Designing a minibinder for a bacterial NAD(P)-binding domain-containing protein

The target is a bacterial NAD(P)-binding domain-containing protein, with this sequence: MSSNIGILGLGVMGKNLAWNIEDKKYSVSIHSRDNNEINDTIQKSHYQKIYPAYNLKEFVDSLEKPRKILLMIKAGSPTDNMINTLLPLLDDDDILIDGGNTNGSVAKLEKYS

The starting binder, which is the first baseline: MKILNGNDLLYFELLQMLKKLAKRVEPNGEGLKNLAIFEKILDAFKSGKNLAELFDEFDDEYQFFILEALVFVIEFIIEEQKQ

Predicted complex (target, then binder):
Amino acid sequence: MSSNIGILGLGVMGKNLAWNIEDKKYSVSIHSRDNNEINDTIQKSHYQKIYPAYNLKEFVDSLEKPRKILLMIKAGSPTDNMINTLLPLLDDDDILIDGGNTNGSVAKLEKYS
Amino acid sequence: MKILNGNDLLYFELLQMLKKLAKRVEPNGEGLKNLAIFEKILDAFKSGKNLAELFDEFDDEYQFFILEALVFVIEFIIEEQKQ
């Protein structure tokens, strides 16, 4: 079974988004570099529709196509680095929703599209 | 891959919610309170902060509106991709 959406970054907002999207009966894959954040998010899952991924390959492979990924990461270099890492893993039809209003990395990727 | 600006999507949805509130003809304390909440959220967007930073700055009542607006946008995106 493939998840409807993925969330990268599990701060307070990322966790709450995962729970609220699950409440709408969607399946959600989650990833963070901090395993404690992943496990905390799963612990409060009410419908068993939040799926942990402990590395990026697992995360991307868990998503239904076209993949939809919500980035809830700090703006700037952390977001730029994640986008560059994701580029070779994703298809042309995949959708990345940047939760940060970054001034540089969004403009660069629009050129690459 | 396509990249969507989450802040722009949230801002647009918050504006739509504000427009719905403005159409009500019987404002009360609750209606005025909600308008003040939306104004404060929209003012924070002018500061250039991202979604995570905006969320952390607001108390539970403001966070509720931000979450509802963004979940609606995400649900729309998921449903748009279905046949």

Every structure and every effect on binding described here comes from computation, not experiment.

The first candidate is N50->T/A52->M/F76->E. Predicted binding is improved, and this becomes the baseline. In the binder's third helix, A52 has no lasting contact, whereas the longer, nonpolar methionine reaches target M72 and I73. The loop residue T50 settles against target G100, which asparagine only grazes, and position 76 stays off the interface. The new hydrophobic contact is a plausible source of the gain, though the three changes are not separated.

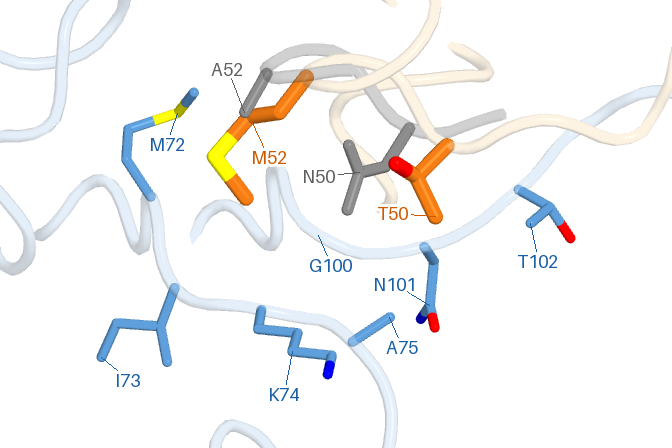
N50->T and A52->M near target M72, I73 and G100, with old side chains gray, new ones orange and target residues blue. In every panel, a dashed line is a polar contact in that particular model; the description keeps to bonds found in a majority of the models.

With I3->K/M52->K/Q81->S, predicted affinity is lower, so the baseline stays. On the binder's strand, I3 lies against target I83 and L96; lysine keeps I83 and forms a salt bridge with target D98, but gives up L96. K52 loses the methionine's contacts, while S81, in the last helix, trades target I95 for a hydrogen bond to K68. The new polar bonds apparently do not repay the lost nonpolar packing.

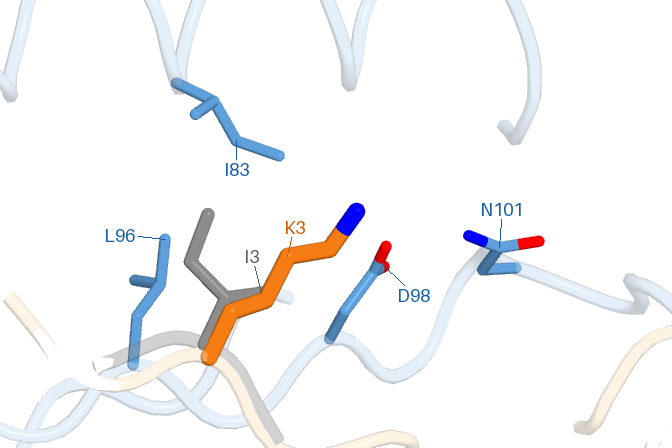
I3->K beside target I83, L96 and D98.

Next comes M1->K/F55->W/I78->H, and predicted binding is greatly reduced. The binder's first residue loses target D94 and L96, although lysine adds a salt bridge to D92 and hydrogen bonds to the target backbone. In the last helix, I78 fits among target N4, I5, Y26 and K68, and histidine loses I5. W55 touches target M13 just as phenylalanine does. Polar groups at two hydrophobic contacts are the likely problem.

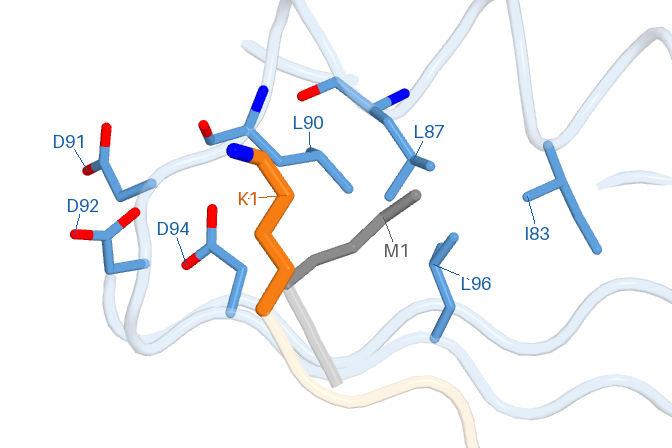
M1->K among target L87, L90, D92 and L96.

N7->D/K33->R/E39->K lowers predicted affinity. In the binder's first helix, N7 hydrogen-bonds to the backbone of target N101 and rests on T102. Aspartate, which lacks the amide's hydrogen-bond donor, loses both and only brushes target D98 and G99. Positions 33 and 39, in the second helix, make no regular contact before or after, so suspicion falls on position 7.

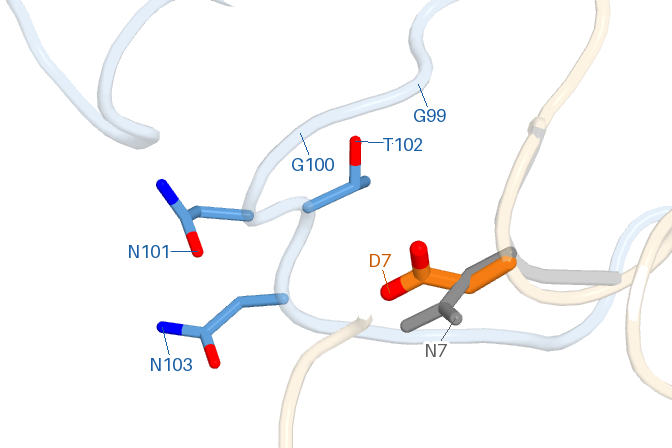
N7->D beside target G99, N101 and T102.

For L9->T/I66->M/I78->N, predicted affinity is far lower. The candidate has no reliable bound arrangement, so its contacts cannot be read. In the baseline, binder L9 and I66 hardly reach the target, while I78 is well engaged. A polar asparagine there may remove an anchor, though the other changes could disturb the binder's own fold.

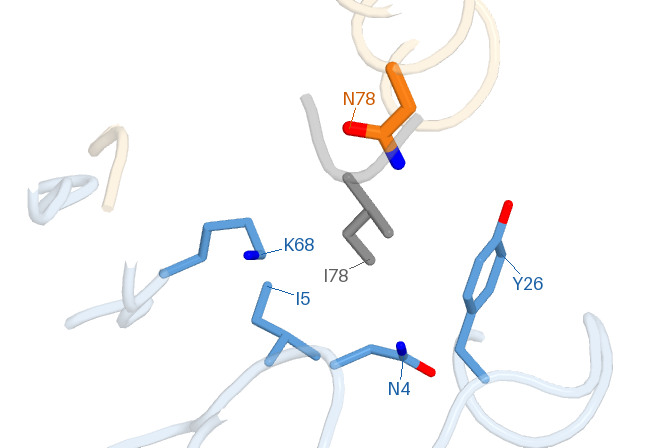
I78->N laid onto the baseline's pose, near target N4, I5, Y26 and K68.

The candidate L4->M/D8->E/L67->Q has reduced predicted binding. On the binder's strand, M4 preserves leucine's packing on target I95 and I97 and its backbone hydrogen bonds to L96 and D98. Position 8 goes from marginal contact to none that lasts. The clearest difference is in the last helix, where Q67 keeps target N16 and hydrogen-bonds to N20 but loses the nonpolar L17; binder V71 also leaves N20.

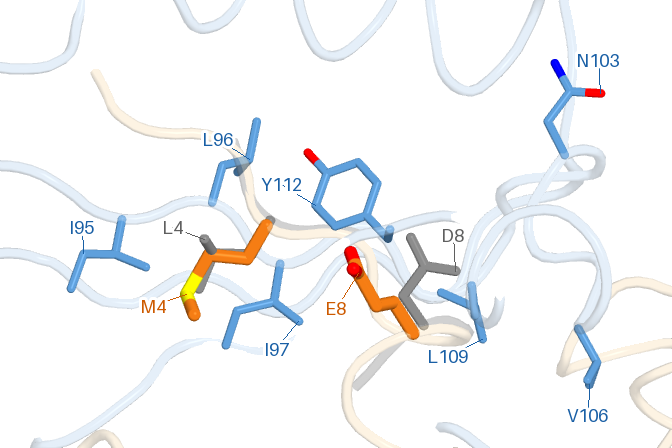
L4->M and D8->E with target I95, I97, N103 and V106.

Under E39->F/L67->W/I78->Q, predicted binding is sharply reduced, and no placement on the target is convincing. Tryptophan may be too bulky where binder L67 meets target N16 and L17. Glutamine is also the third polar replacement for I78 to accompany a large loss, which suggests that this site prefers a hydrophobic side chain.

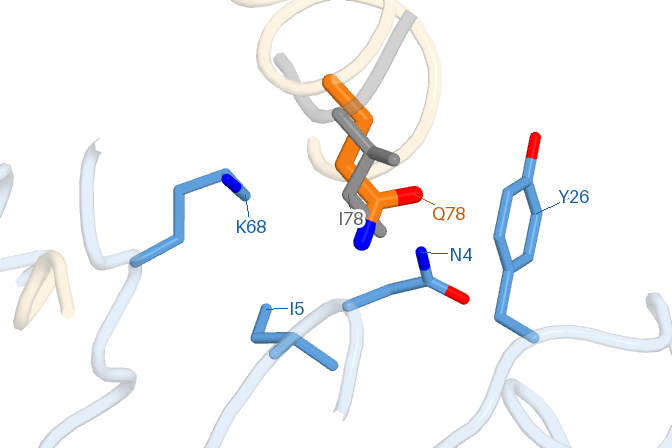
I78->Q superimposed on the baseline's pose, with target N4, I5, Y26 and K68.

K2->E/G48->T/I77->D gives much lower predicted affinity, again without a dependable binding mode. Binder K2 bonds to target D94 and L96 through its backbone, which glutamate could also do, though it would bring negative charge to an acidic loop. G48 is only at the edge of the interface. Binder I77 lies on target K68 and I97, and burying a short, charged aspartate there would probably be costly.

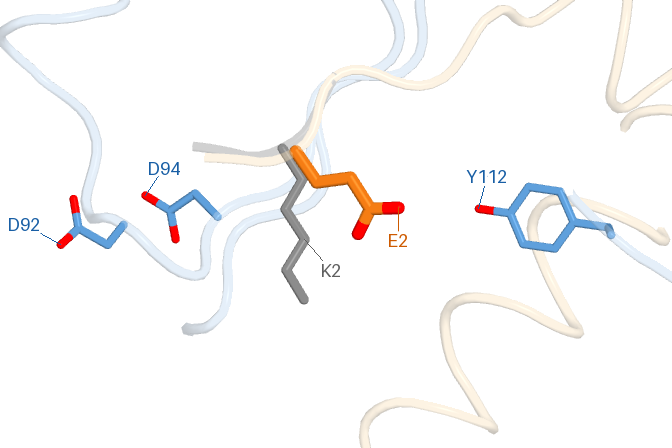
K2->E near target D92 and D94.

After L4->I/N5->K/K82->F, predicted affinity is lower. The binder's strand keeps its backbone bonds at position 4, but isoleucine, which branches closer to the backbone, touches target I95 without I97. K5 gains target N101, F82 finds no lasting partner, and binder V71 and Q81 lose target I21 and P66. Thinner packing may explain the decline.

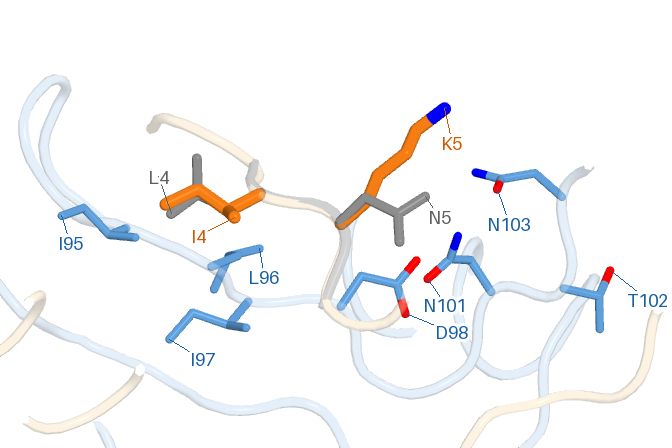
L4->I and N5->K alongside target I95, I97 and N101.

Predicted binding with A22->V/T50->L/I77->D is greatly reduced, and the model cannot place the binder with confidence. Binder A22 is away from the interface, and T50 rests on target G100, where leucine might crowd the loop. I77->D has now appeared with two different sets of companions and the same result, strengthening the inference that aspartate is a poor fit beside target I97.

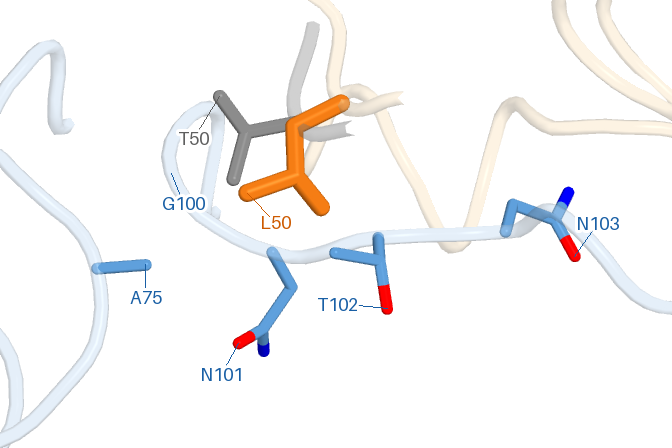
T50->L laid onto the baseline's pose, near target G100, N101 and T102.

Y11->W/L18->W/E39->L reduces predicted binding. In the binder's first helix, Y11 touches target V106 and L109, while tryptophan keeps only L109. Binder D8 picks up target K108, and positions 18 and 39 remain off the interface. These modest differences do not clearly explain the result.

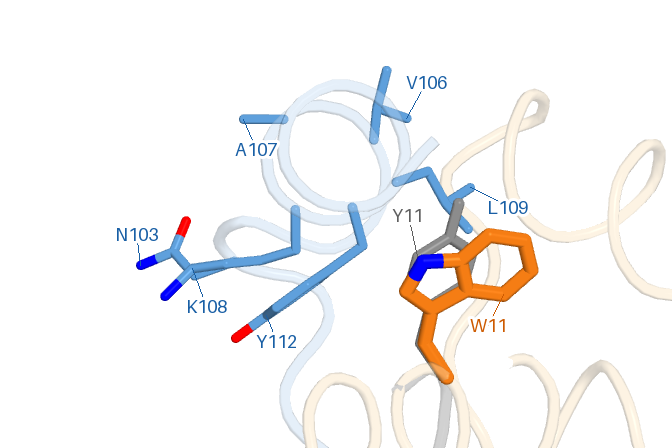
Y11->W near target V106 and L109.

With G48->F/M52->I/E79->Q, predicted affinity is far lower. In a binder loop, F48 gains target M13, L70, M72 and G99, but the whole binder shifts. I52 touches target M13 and M72 without reaching I73. In the last helix, Q79 keeps glutamate's hydrogen bond to target Y26 but no longer packs against it, and binder M1, Y11 and T50 lose contacts too. A large side chain can add local contacts while perhaps spoiling the overall fit.

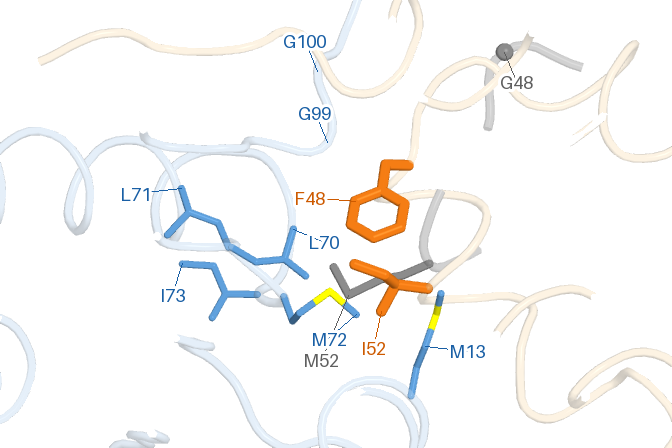
M52->I and G48->F among target M13, L70, M72, I73 and G99.

The changes D43->L/L51->K/M52->L lower predicted affinity, and the binder again moves. In its third helix, K51 exchanges packing on target M13 and G99 for a hydrogen bond to the backbone of N101. L52 touches target G99 in place of M72 and I73, and position 43 stays out of contact. Binder N5 and E53 gain hydrogen bonds, but these seem a poor trade for the hydrophobic patch.

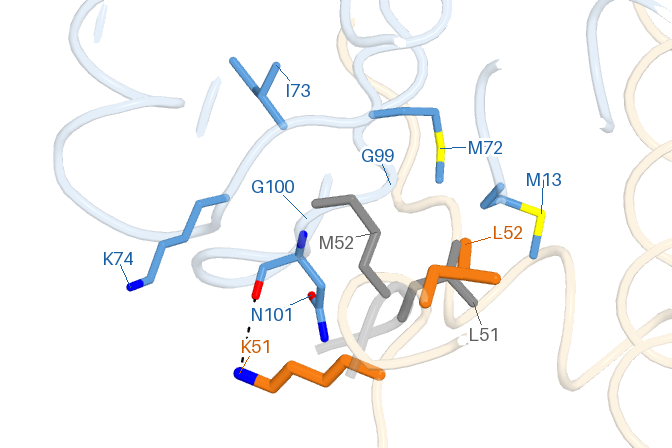
M52->L and L51->K near target M13, M72, I73, G99 and N101.

For I3->P/E39->M/L67->F, predicted binding is strongly reduced. Binder P3 keeps target L96 but loses I83, and the backbone hydrogen bonds from binder M1 and K2 to target D92, D94 and L96 disappear. Proline restricts the backbone and lacks an amide hydrogen, so it probably disrupts the strand pairing. F67 adds target M13 to leucine's contacts, and M39 touches nothing consistently.

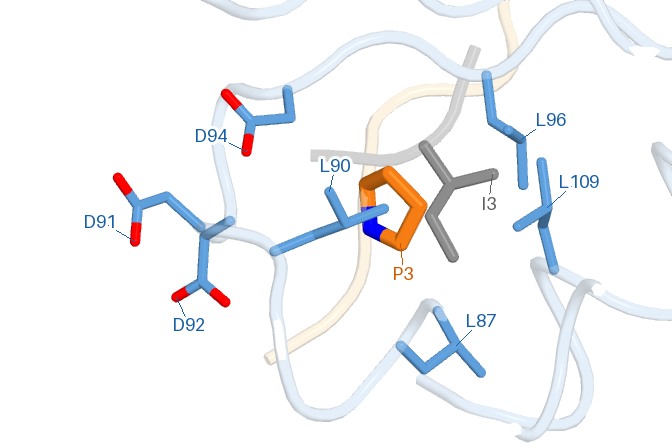
I3->P with the old binder laid onto the new pose, near target D92, D94 and L96.

G6->F/F64->E/L70->S raises predicted affinity and becomes the new baseline. At the start of the binder's first helix, G6 offers only a backbone hydrogen bond to target D98. Phenylalanine keeps that bond and adds packing on target L70, I97 and G99. In the last helix, binder S70 largely gives up leucine's contact with target L17, while position 64 stays off the interface. The ring plausibly fills an empty hydrophobic space, and the smaller serine may make room for it, but neither is tested alone.

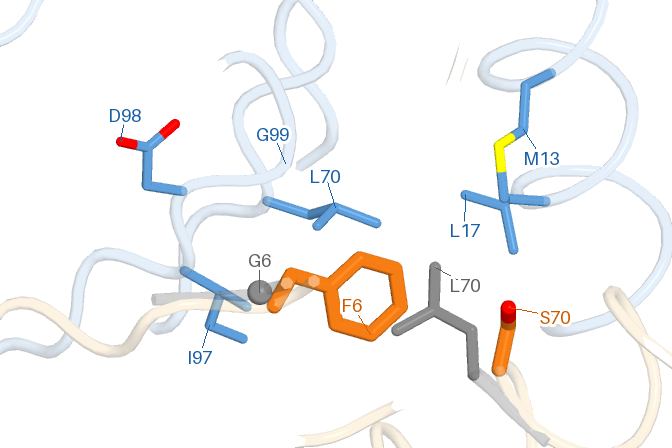
G6->F and L70->S among target L17, L70, I97, D98 and G99.

Against this baseline, D8->R/K49->Q/M52->F has lower predicted affinity. Binder F52 keeps methionine's contacts with target M13, M72 and I73 and adds G99. R8 reaches target L109, and position 49 remains marginal. However, binder L51 loses target M13 and K2 loses I95. The rigid ring may displace its neighbor, though the contacts give no clear explanation.

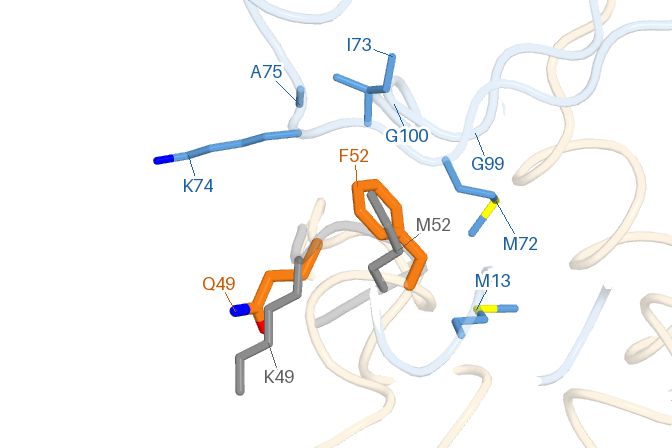
M52->F and K49->Q near target M13, M72, I73 and G99.

D8->E/F55->Y/L67->H leaves predicted binding essentially unchanged, and the baseline is kept. Binder Y55 retains packing on target V12 and M13, and its hydroxyl allows a hydrogen bond to N16. E8 reaches target L109. H67 keeps target N16 and N20 but loses L17, which binder F6 now touches. Gains and losses may cancel, so leucine at 67 appears replaceable in this setting.

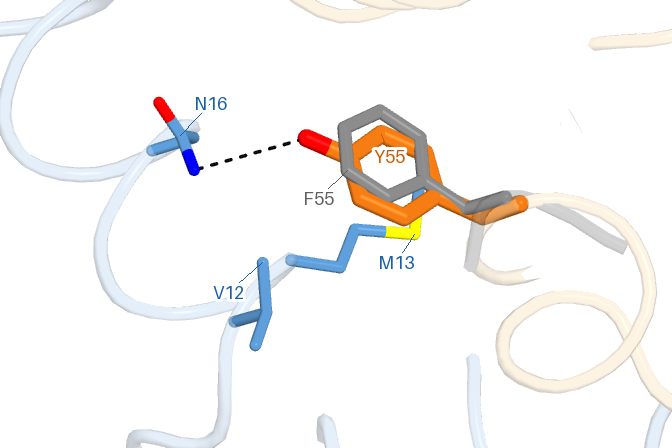
F55->Y beside target V12, M13 and N16.

With L51->Q/S70->F/E79->L, predicted affinity is much lower. Binder Q51 leaves target M13 to touch G99 and hydrogen-bond to its backbone. L79 cannot make glutamate's hydrogen bond to target Y26. F70 packs against target M13 and L17 but may crowd binder F6, and binder I74 loses target I5. Any of the three changes could contribute.

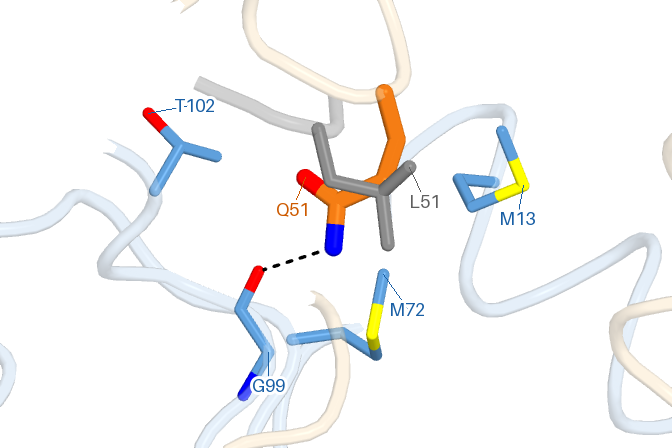
L51->Q near target M13, M72 and G99.

The best design carries N50->T/A52->M/F76->E and G6->F/F64->E/L70->S. Its modelled interface is confident, and its predicted affinity is far higher than that of the starting binder.

Its sequence is: MKILNFNDLLYFELLQMLKKLAKRVEPNGEGLKNLAIFEKILDAFKSGKTLMELFDEFDDEYQEFILEASVFVIEEIIEEQKQ

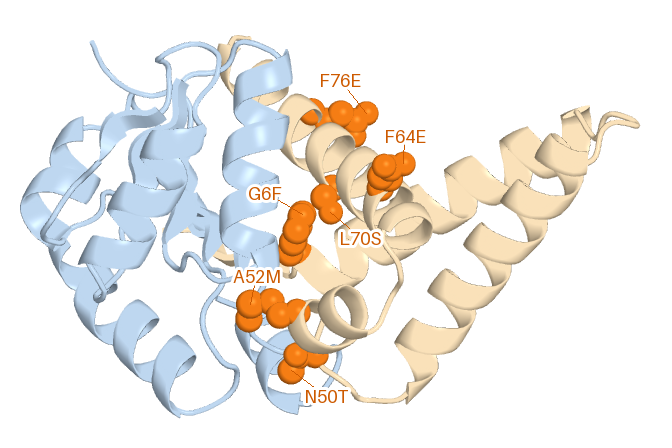
The whole final complex, with the target pale blue, the binder pale orange and side chains that differ from the start as orange spheres.

The predictions favor a binder whose opening residues pair, backbone to backbone, with the target's D91 to D98 segment. That stretch is best left hydrophobic at M1, I3 and L4, facing target I83, L87, L90 and I95 to I97. It is followed by an aromatic F6 against target L70 and I97, accompanied by a small residue at binder position 70. At position 7, asparagine fares better than aspartate.

In the binder's third helix, the predictions favor nonpolar L51, flexible M52 and phenylalanine or tyrosine at 55, covering target V12, M13, M72 and I73. In the last helix, L67, V71 and I74 lie along the target helix from N16 to K24. Hydrophobic I77 and I78 appear especially important, meeting target I5, Y26, K68 and I97, while binder E75 and E79 hydrogen-bond to Y26.

The changes to avoid are proline in the binder's strand, bulk at position 48, and polar or charged residues at 1, 3, 51, 52, 77 and 78. Because changes are always tested together, these preferences are inferences. Overall, the predictions favor filling vacant hydrophobic space without shifting the binder, and seldom reward a hydrogen bond or salt bridge gained at the expense of packing.